Mutating a minibinder against a DUF309 protein

A tryptophan sits on the helical face of this target, a DUF309 domain-containing protein from a Deltaproteobacteria bacterium, near acidic side chains and a hydrophobic patch. All structures and binding effects here are computed predictions, not laboratory measurements.

Target: MSDFLDDDRTPILLHPARRIELLGRGRQLFNDEKFFEAHESWEDLWHVESGRDRVFVQGLIQVAAHFVHVRKGNWSGAKSVAQLAYEKLAVPPAHRLYRELDISPLFSALHYNLELLREWKPDAPPPPPDAFVVPKLFEK

Starting 74-residue binder: STEERIEALEEKLEVLEQMLDKLRAKKDRLRREGAPGAEVERVIDLRMATSAAYLQADDELVEAEEQLAEEEAQ

The predicted pose of the binder on its target:
């Protein structure tokens, strides 16, 4: 039985195994390029996270949103949400590891995709469809 | 005041959370019922926009709470 809920909106205590399950579900969905589904899975985790973990998961949600926008050709949305994700994930030493998870491929992909979008304007030609880097998350 | 801004943001977040829950339920129902893909996609698009607004309001709330703490330390 889940202990995530009570009658009075008492903060939900997240079991370590549940955190791993929710994070991993989103990772698998993301790595299968099911970005909206990863977005939803990580929202569930974000809702029950706190502190630095909540900020990290928010960054993951925004990365998934970035790729949803890229796939839909919404370049303005792709740029703005990637900038937000980059800011959430750029906190040292989190550039490389977060709770033993290697986030450097993610951070590098965001940096590259933001450079690709830096000069984009609504009247400009769209970026080449295959120019965006899509990382694989948390692989060893 | 910073306190009034915090209260307004908290109310906004409650409304947005309810919208997110309703839109997920609608998306899940439409998928179970085999609705046309375009109908599901419209709900997904709205939920993405609502999520962005929710995350933005949450960021603003964090900022306002930090500002209040600074004001109270002075």

Mutations are always in the binder, and each variant is compared with the baseline, the best design so far.

1. Problem: Binder Asp58, on helix 2, lies against target Trp46 and forms a salt bridge with target Arg54. Does D58Q improve or worsen predicted binding? Solution: It worsens it greatly. No reliable pose emerges, so contacts cannot show whether the lost charge is responsible.

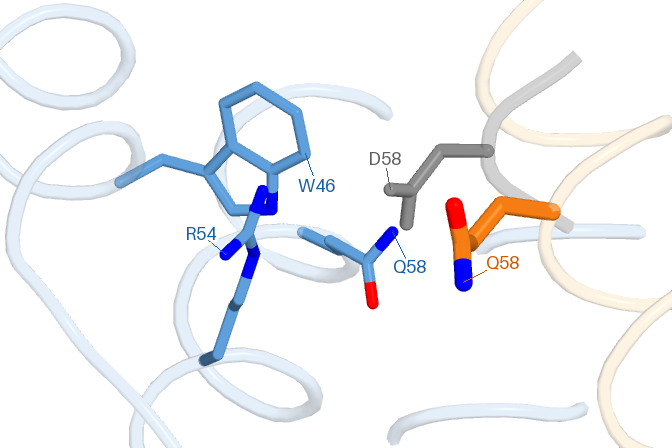
D58Q near target Trp46, Arg54 and Gln58, with the old side chain gray, the new one orange and target residues blue. Dashes in these pictures mark polar contacts in a single prediction; some don't hold up in repeat predictions, and the text doesn't count them.

2. Problem: On helix 2, Thr50 has no steady partner, while Leu55 touches target Trp46 and Gln58. Would I regret ordering T50I with L55F? Solution: No, predicted binding improves, and this becomes the baseline. Ile50 stays unengaged, and Phe55 additionally reaches target Ile61, although binder Asp59 loses its hydrogen bond to target Gln58. The larger ring may fill the hydrophobic surface better, but neither mutation is tested alone.

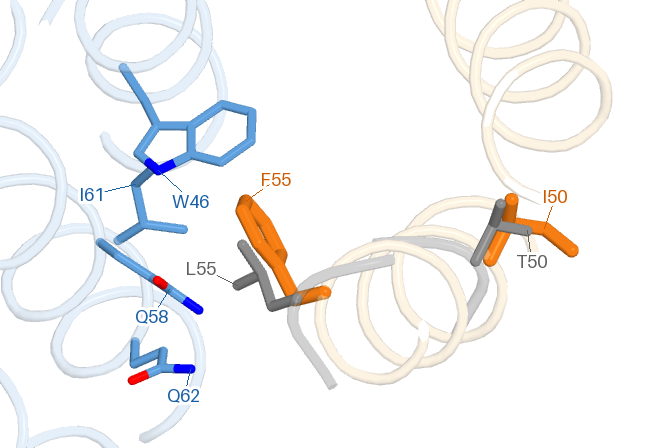
L55F and T50I with target Trp46, Gln58, Ile61 and Gln62.

3. Problem: Glu17, on helix 1, touches target His47, Glu41 on helix 2 pairs with target Lys72, and Gln67 has no steady contact. Do E17F, E41D and Q67E raise, lower or preserve predicted binding? Solution: They lower it. Phe17 keeps the His47 contact, the shorter Asp41 only grazes Lys72, and Glu67 finds no partner. The lost salt bridge may outweigh gains elsewhere.

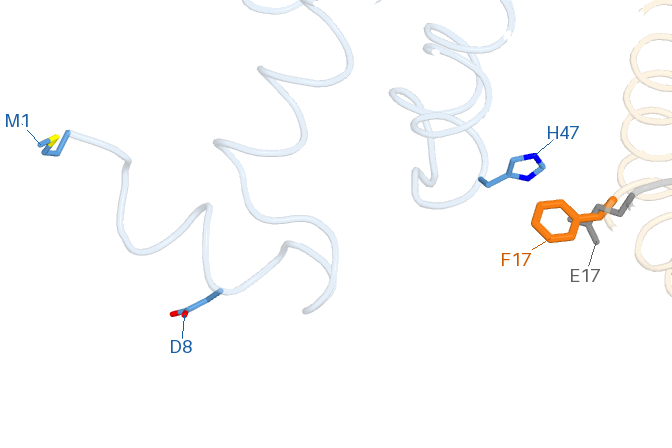
E17F with target Met1, Asp8 and His47.

4. Problem: The baseline retains Glu17 and Glu41, and its Asp58 rests on target Trp46. Is there a predicted penalty from E17F, E41D and D58N? Solution: None; it is a bonus, and all three carry forward. Phe17 touches target His47, Asn58 stays on Trp46, and Asp41 now pairs with target Lys72. Binder Met48 gains target His69, and Asp59 recovers its hydrogen bond. The reversal from variant 3 could reflect adding D58N, omitting Q67E, or both.

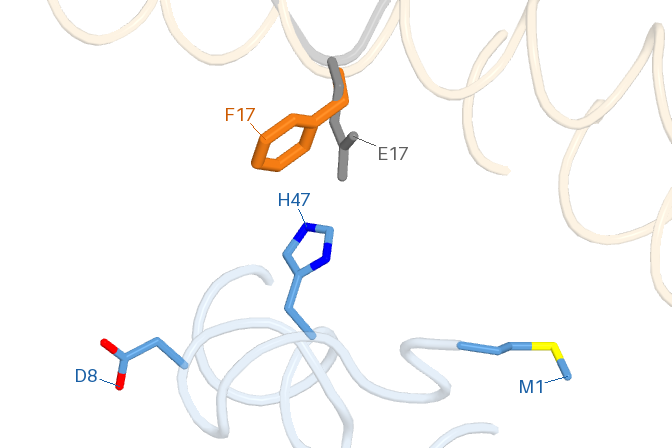
E17F beside target His47, Met1 and Asp8.

5. Problem: Phe17 touches target His47, and Arg24 on helix 1 pairs with target Glu40 and Asp44. Met48, on helix 2, nestles among target Phe36, His39, Ala65, Val68 and His69. Are F17E, R24M and M48V tolerated? Solution: No, predicted affinity falls sharply, and the binder cannot be placed with confidence. Methionine cannot make salt bridges, and valine is probably too short for the patch.

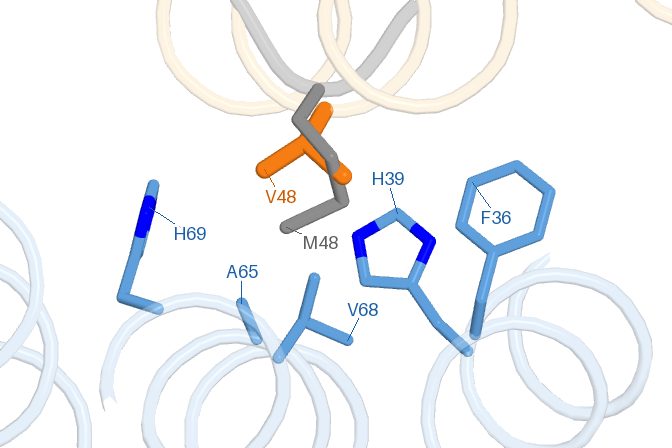
M48V overlaid on the earlier pose, with target Phe36, His39, Ala65, Val68 and His69.

6. Problem: Phe55 contacts target Trp46, Gln58 and Ile61, and Asn58 touches Trp46. Would F55Y with N58D bind more weakly or strongly? Solution: Much more weakly, the prediction says. Tyr55 adds a hydrogen bond to target Glu43, and Asp58 pairs with target Arg54, but binder Ser51 and Asp59 lose hydrogen bonds to target His39 and Gln58. The hydroxyl may disturb its neighbours.

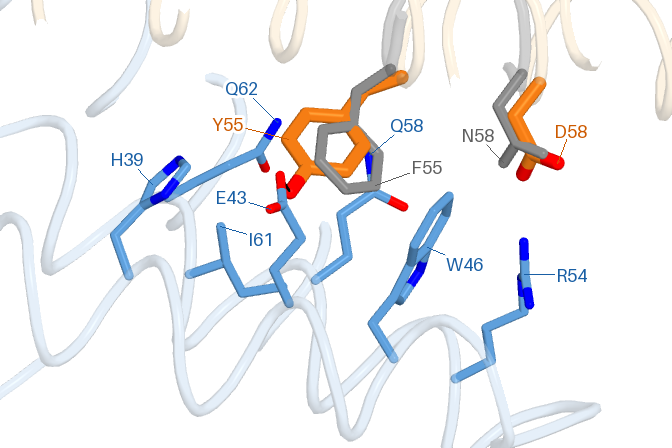
F55Y and N58D with target His39, Glu43, Trp46 and Arg54.

7. Problem: Arg24 pairs with target Glu40 and Asp44, while Asp59 on helix 2 bonds to target Gln58 and Lys88. Do R24W and D59L help or hurt predicted binding? Solution: They hurt it badly, leaving no dependable pose. Both remove a charge facing its opposite, a plausible cause.

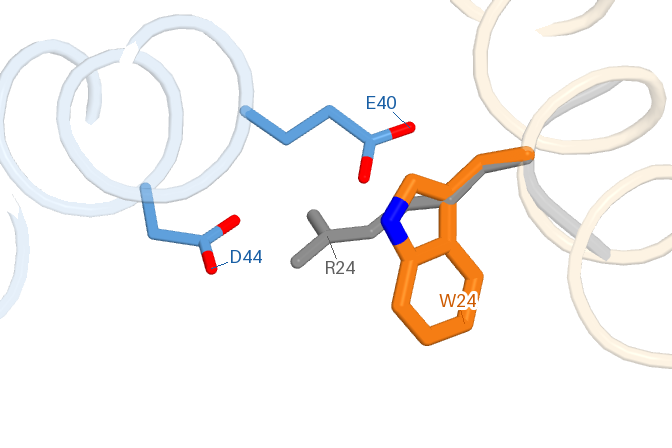
R24W overlaid on the earlier pose, with target Glu40 and Asp44.

8. Problem: Asp41 pairs with target Lys72, and Phe55 sits against target Trp46, Gln58 and Ile61. Would I regret ordering D41F with F55Y? Solution: Probably; predicted binding is far worse, with no convincing placement. The lost charge, the added hydroxyl or both could be responsible.

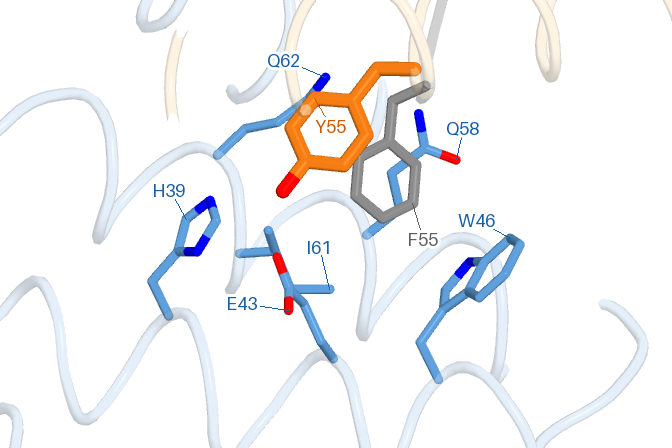
F55Y overlaid on the earlier pose, with target Glu43, Trp46, Gln58 and Ile61.

9. Problem: On helix 2, Asp45 pairs with target Lys72, and Arg47 with target Glu40 and Glu43. Do D45Y and R47I raise, lower or preserve predicted binding? Solution: They lower it greatly. Tyr45 touches Lys72 and Ile47 touches target Phe36, but their salt bridges vanish, as does that between binder Lys27 and Glu40. Packing seems a poor substitute for charge here.

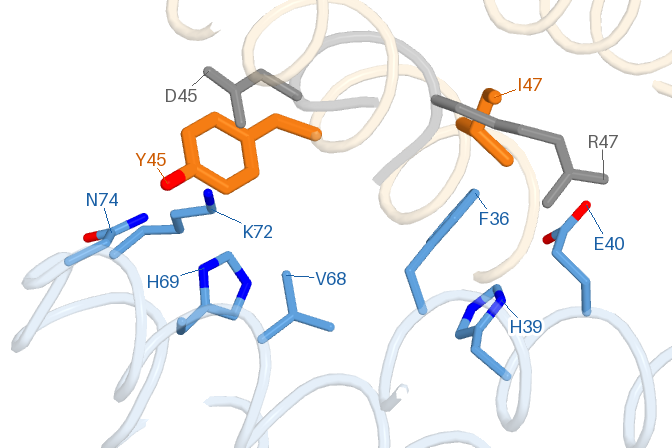
R47I and D45Y with target Phe36, Glu40 and Lys72.

10. Problem: Arg47 pairs with target Glu40 and Glu43, Ser51 hydrogen-bonds to target His39, and Phe55 rests on target Trp46, Gln58 and Ile61. Any predicted penalty from R47Q, S51A and F55Y? Solution: Yes, a large one. Gln47 hydrogen-bonds to Glu40 and Tyr55 to Glu43, while Ala51 only brushes His39. These neutral bonds probably cannot replace arginine's salt bridges and serine's hydroxyl.

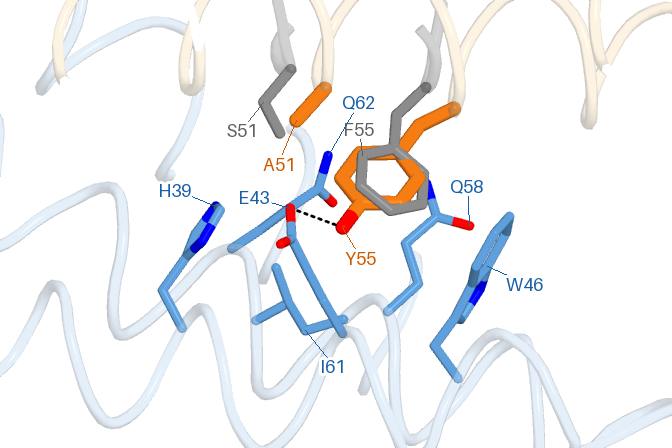
F55Y and S51A with target His39, Glu43 and Trp46.

11. Problem: Val62, on helix 2, has no steady target contact. Is V62D tolerated? Solution: Yes, with predicted affinity about unchanged, so the baseline stays. Asp62 also lacks a partner, which likely explains the indifference.

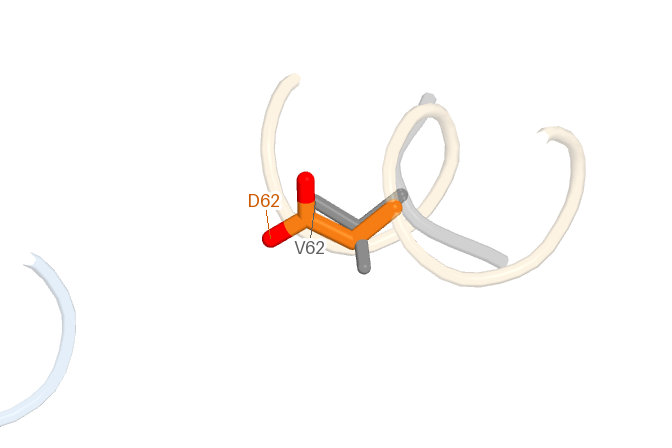
V62D, with no target residue near enough to draw.

12. Problem: Phe17 touches target His47, Arg47 pairs with target Glu40 and Glu43, and Phe55 lies on target Trp46, Gln58 and Ile61. Would F17Y, R47M and F55E weaken or strengthen binding? Solution: They are predicted to weaken it greatly. The binder shifts: Tyr17 meets target Leu13 and His15, Met47 skims target Thr10 and Pro11, and Glu55 touches target Ser50. Losing a charged anchor and an aromatic one together probably unseats it.

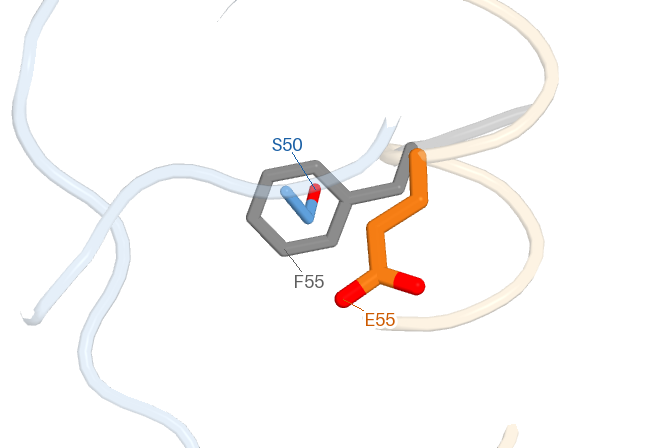
F55E near target Ser50, with the old binder overlaid on the new pose.

13. Problem: Phe17 touches target His47, Asp45 pairs with target Lys72, and Phe55 contacts target Trp46, Gln58 and Ile61. Do F17E, D45R and F55Y improve or worsen predicted binding? Solution: They worsen it severely, and the pose is uncertain. Arg45 may repel Lys72, though the other mutations could contribute.

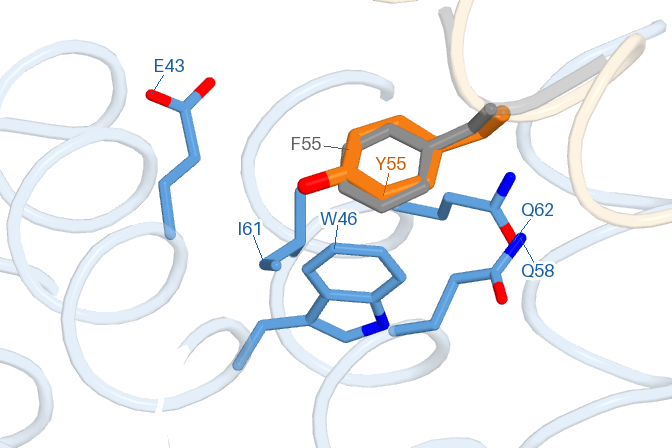
F55Y with target Glu43, Trp46, Gln58 and Ile61.

14. Problem: Asp45 both leans on target Lys72 and forms a salt bridge with it. Would I regret ordering D45H? Solution: Probably; predicted binding drops steeply. His45 makes no steady contact. This lone mutation suggests that the negative charge matters, consistent with the tyrosine and arginine variants.

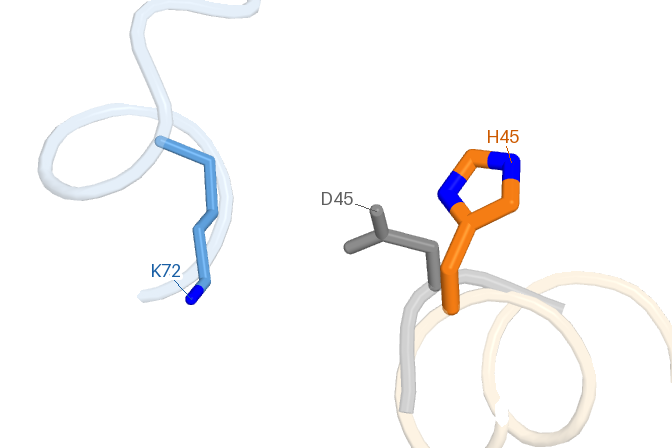
D45H beside target Lys72.

15. Problem: Ala52, on helix 2, has no steady partner. Does A52D raise, lower or preserve predicted binding? Solution: It raises it, giving a new baseline. Asp52 hydrogen-bonds to target His69, while binder Asp45 loses its packing against target Lys72 but keeps the salt bridge. The carboxylate likely supplies a bond that alanine cannot.

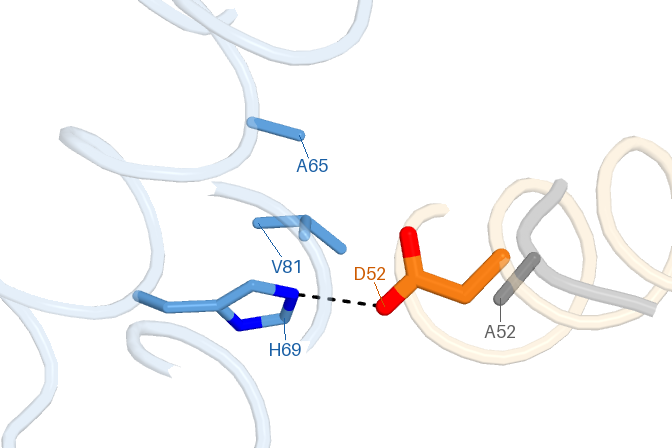
A52D with target Ala65, His69 and Val81.

16. Problem: Asn58 rests on target Trp46. Any predicted penalty from N58F? Solution: None, and no bonus either, so Asn58 stays. Phe58 touches the same tryptophan. Neither a negative charge nor a small side chain seems necessary here, leaving the glutamine result of variant 1 unexplained.

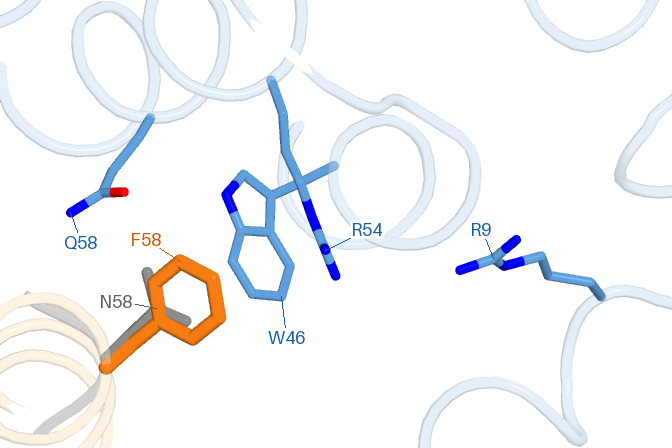
N58F with target Arg9, Trp46, Arg54 and Gln58.

17. Problem: Leu13, on helix 1, makes no steady target contact. Is L13V tolerated? Solution: Yes, predicted affinity is about level, and the baseline stands. Val13 also stays out of contact, probably why it matters little.

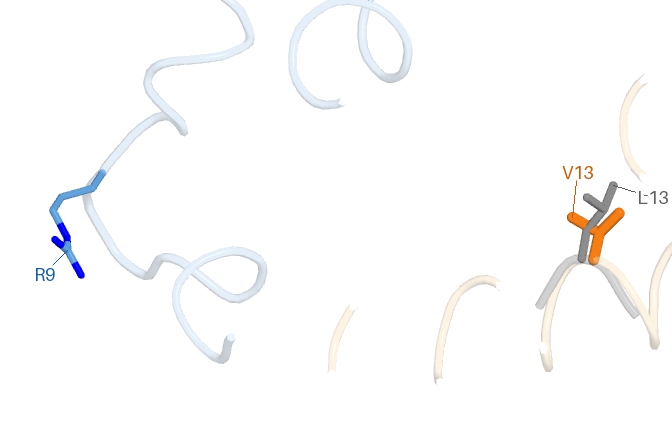
L13V near target Arg9.

18. Problem: Lys27, on helix 1, touches target Phe36 and pairs with target Glu40, while Met48 fills the patch around Phe36 and Val68. Would K27Y with M48Q bind more weakly or strongly? Solution: Far more weakly in the prediction, with no trustworthy pose. Losing a salt bridge and putting an amide in a hydrophobic patch could both contribute.

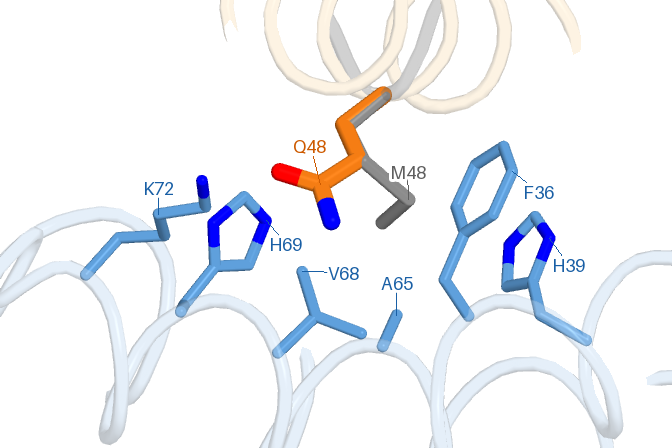
M48Q overlaid on the earlier pose, with target Phe36, His39, Ala65, Val68 and His69.

The best design is variant 15, carrying E17F, E41D, T50I, A52D, L55F and D58N. It has a confidently modelled interface and is predicted to bind far better than the start.

Final binder: STEERIEALEEKLEVLFQMLDKLRAKKDRLRREGAPGAEVDRVIDLRMAISDAYFQANDELVEAEEQLAEEEAQ

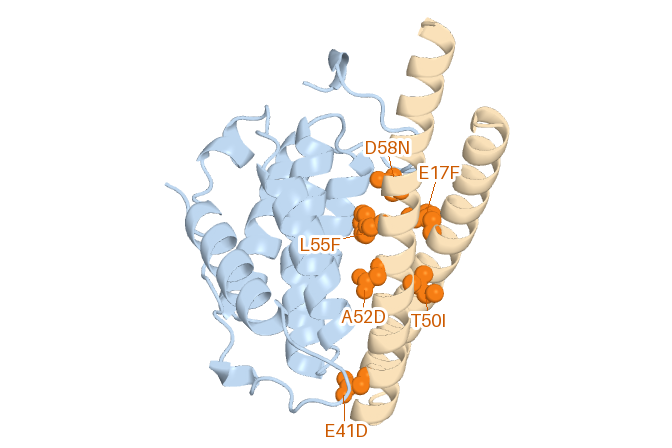
The final complex, with target pale blue, binder pale orange and mutated side chains as orange spheres.

For this target, the predictions favor hydrophobic packing flanked by matched charges. Binder Met48 covers the patch around target Phe36 and Val68, and Phe55 lies on target Trp46 and Ile61, with binder Tyr54 and Asn58 also against the tryptophan. Positive binder residues Arg24, Lys27, Arg31 and Arg47 meet the target's acidic Glu37, Glu40, Glu43 and Asp44, while binder Asp45 and Asp59 meet target Lys72 and Lys88. Small polar side chains at binder positions 51 and 52 hydrogen-bond to target His39 and His69.

The predictions argue against removing these charges, shortening Met48 or making it polar, and putting tyrosine or glutamate at 55, although among these only the loss of Asp45 is tested alone. Position 58 accepts asparagine or phenylalanine, but glutamine fares badly in the starting design. Positions 13 and 62 tolerate the changes tried.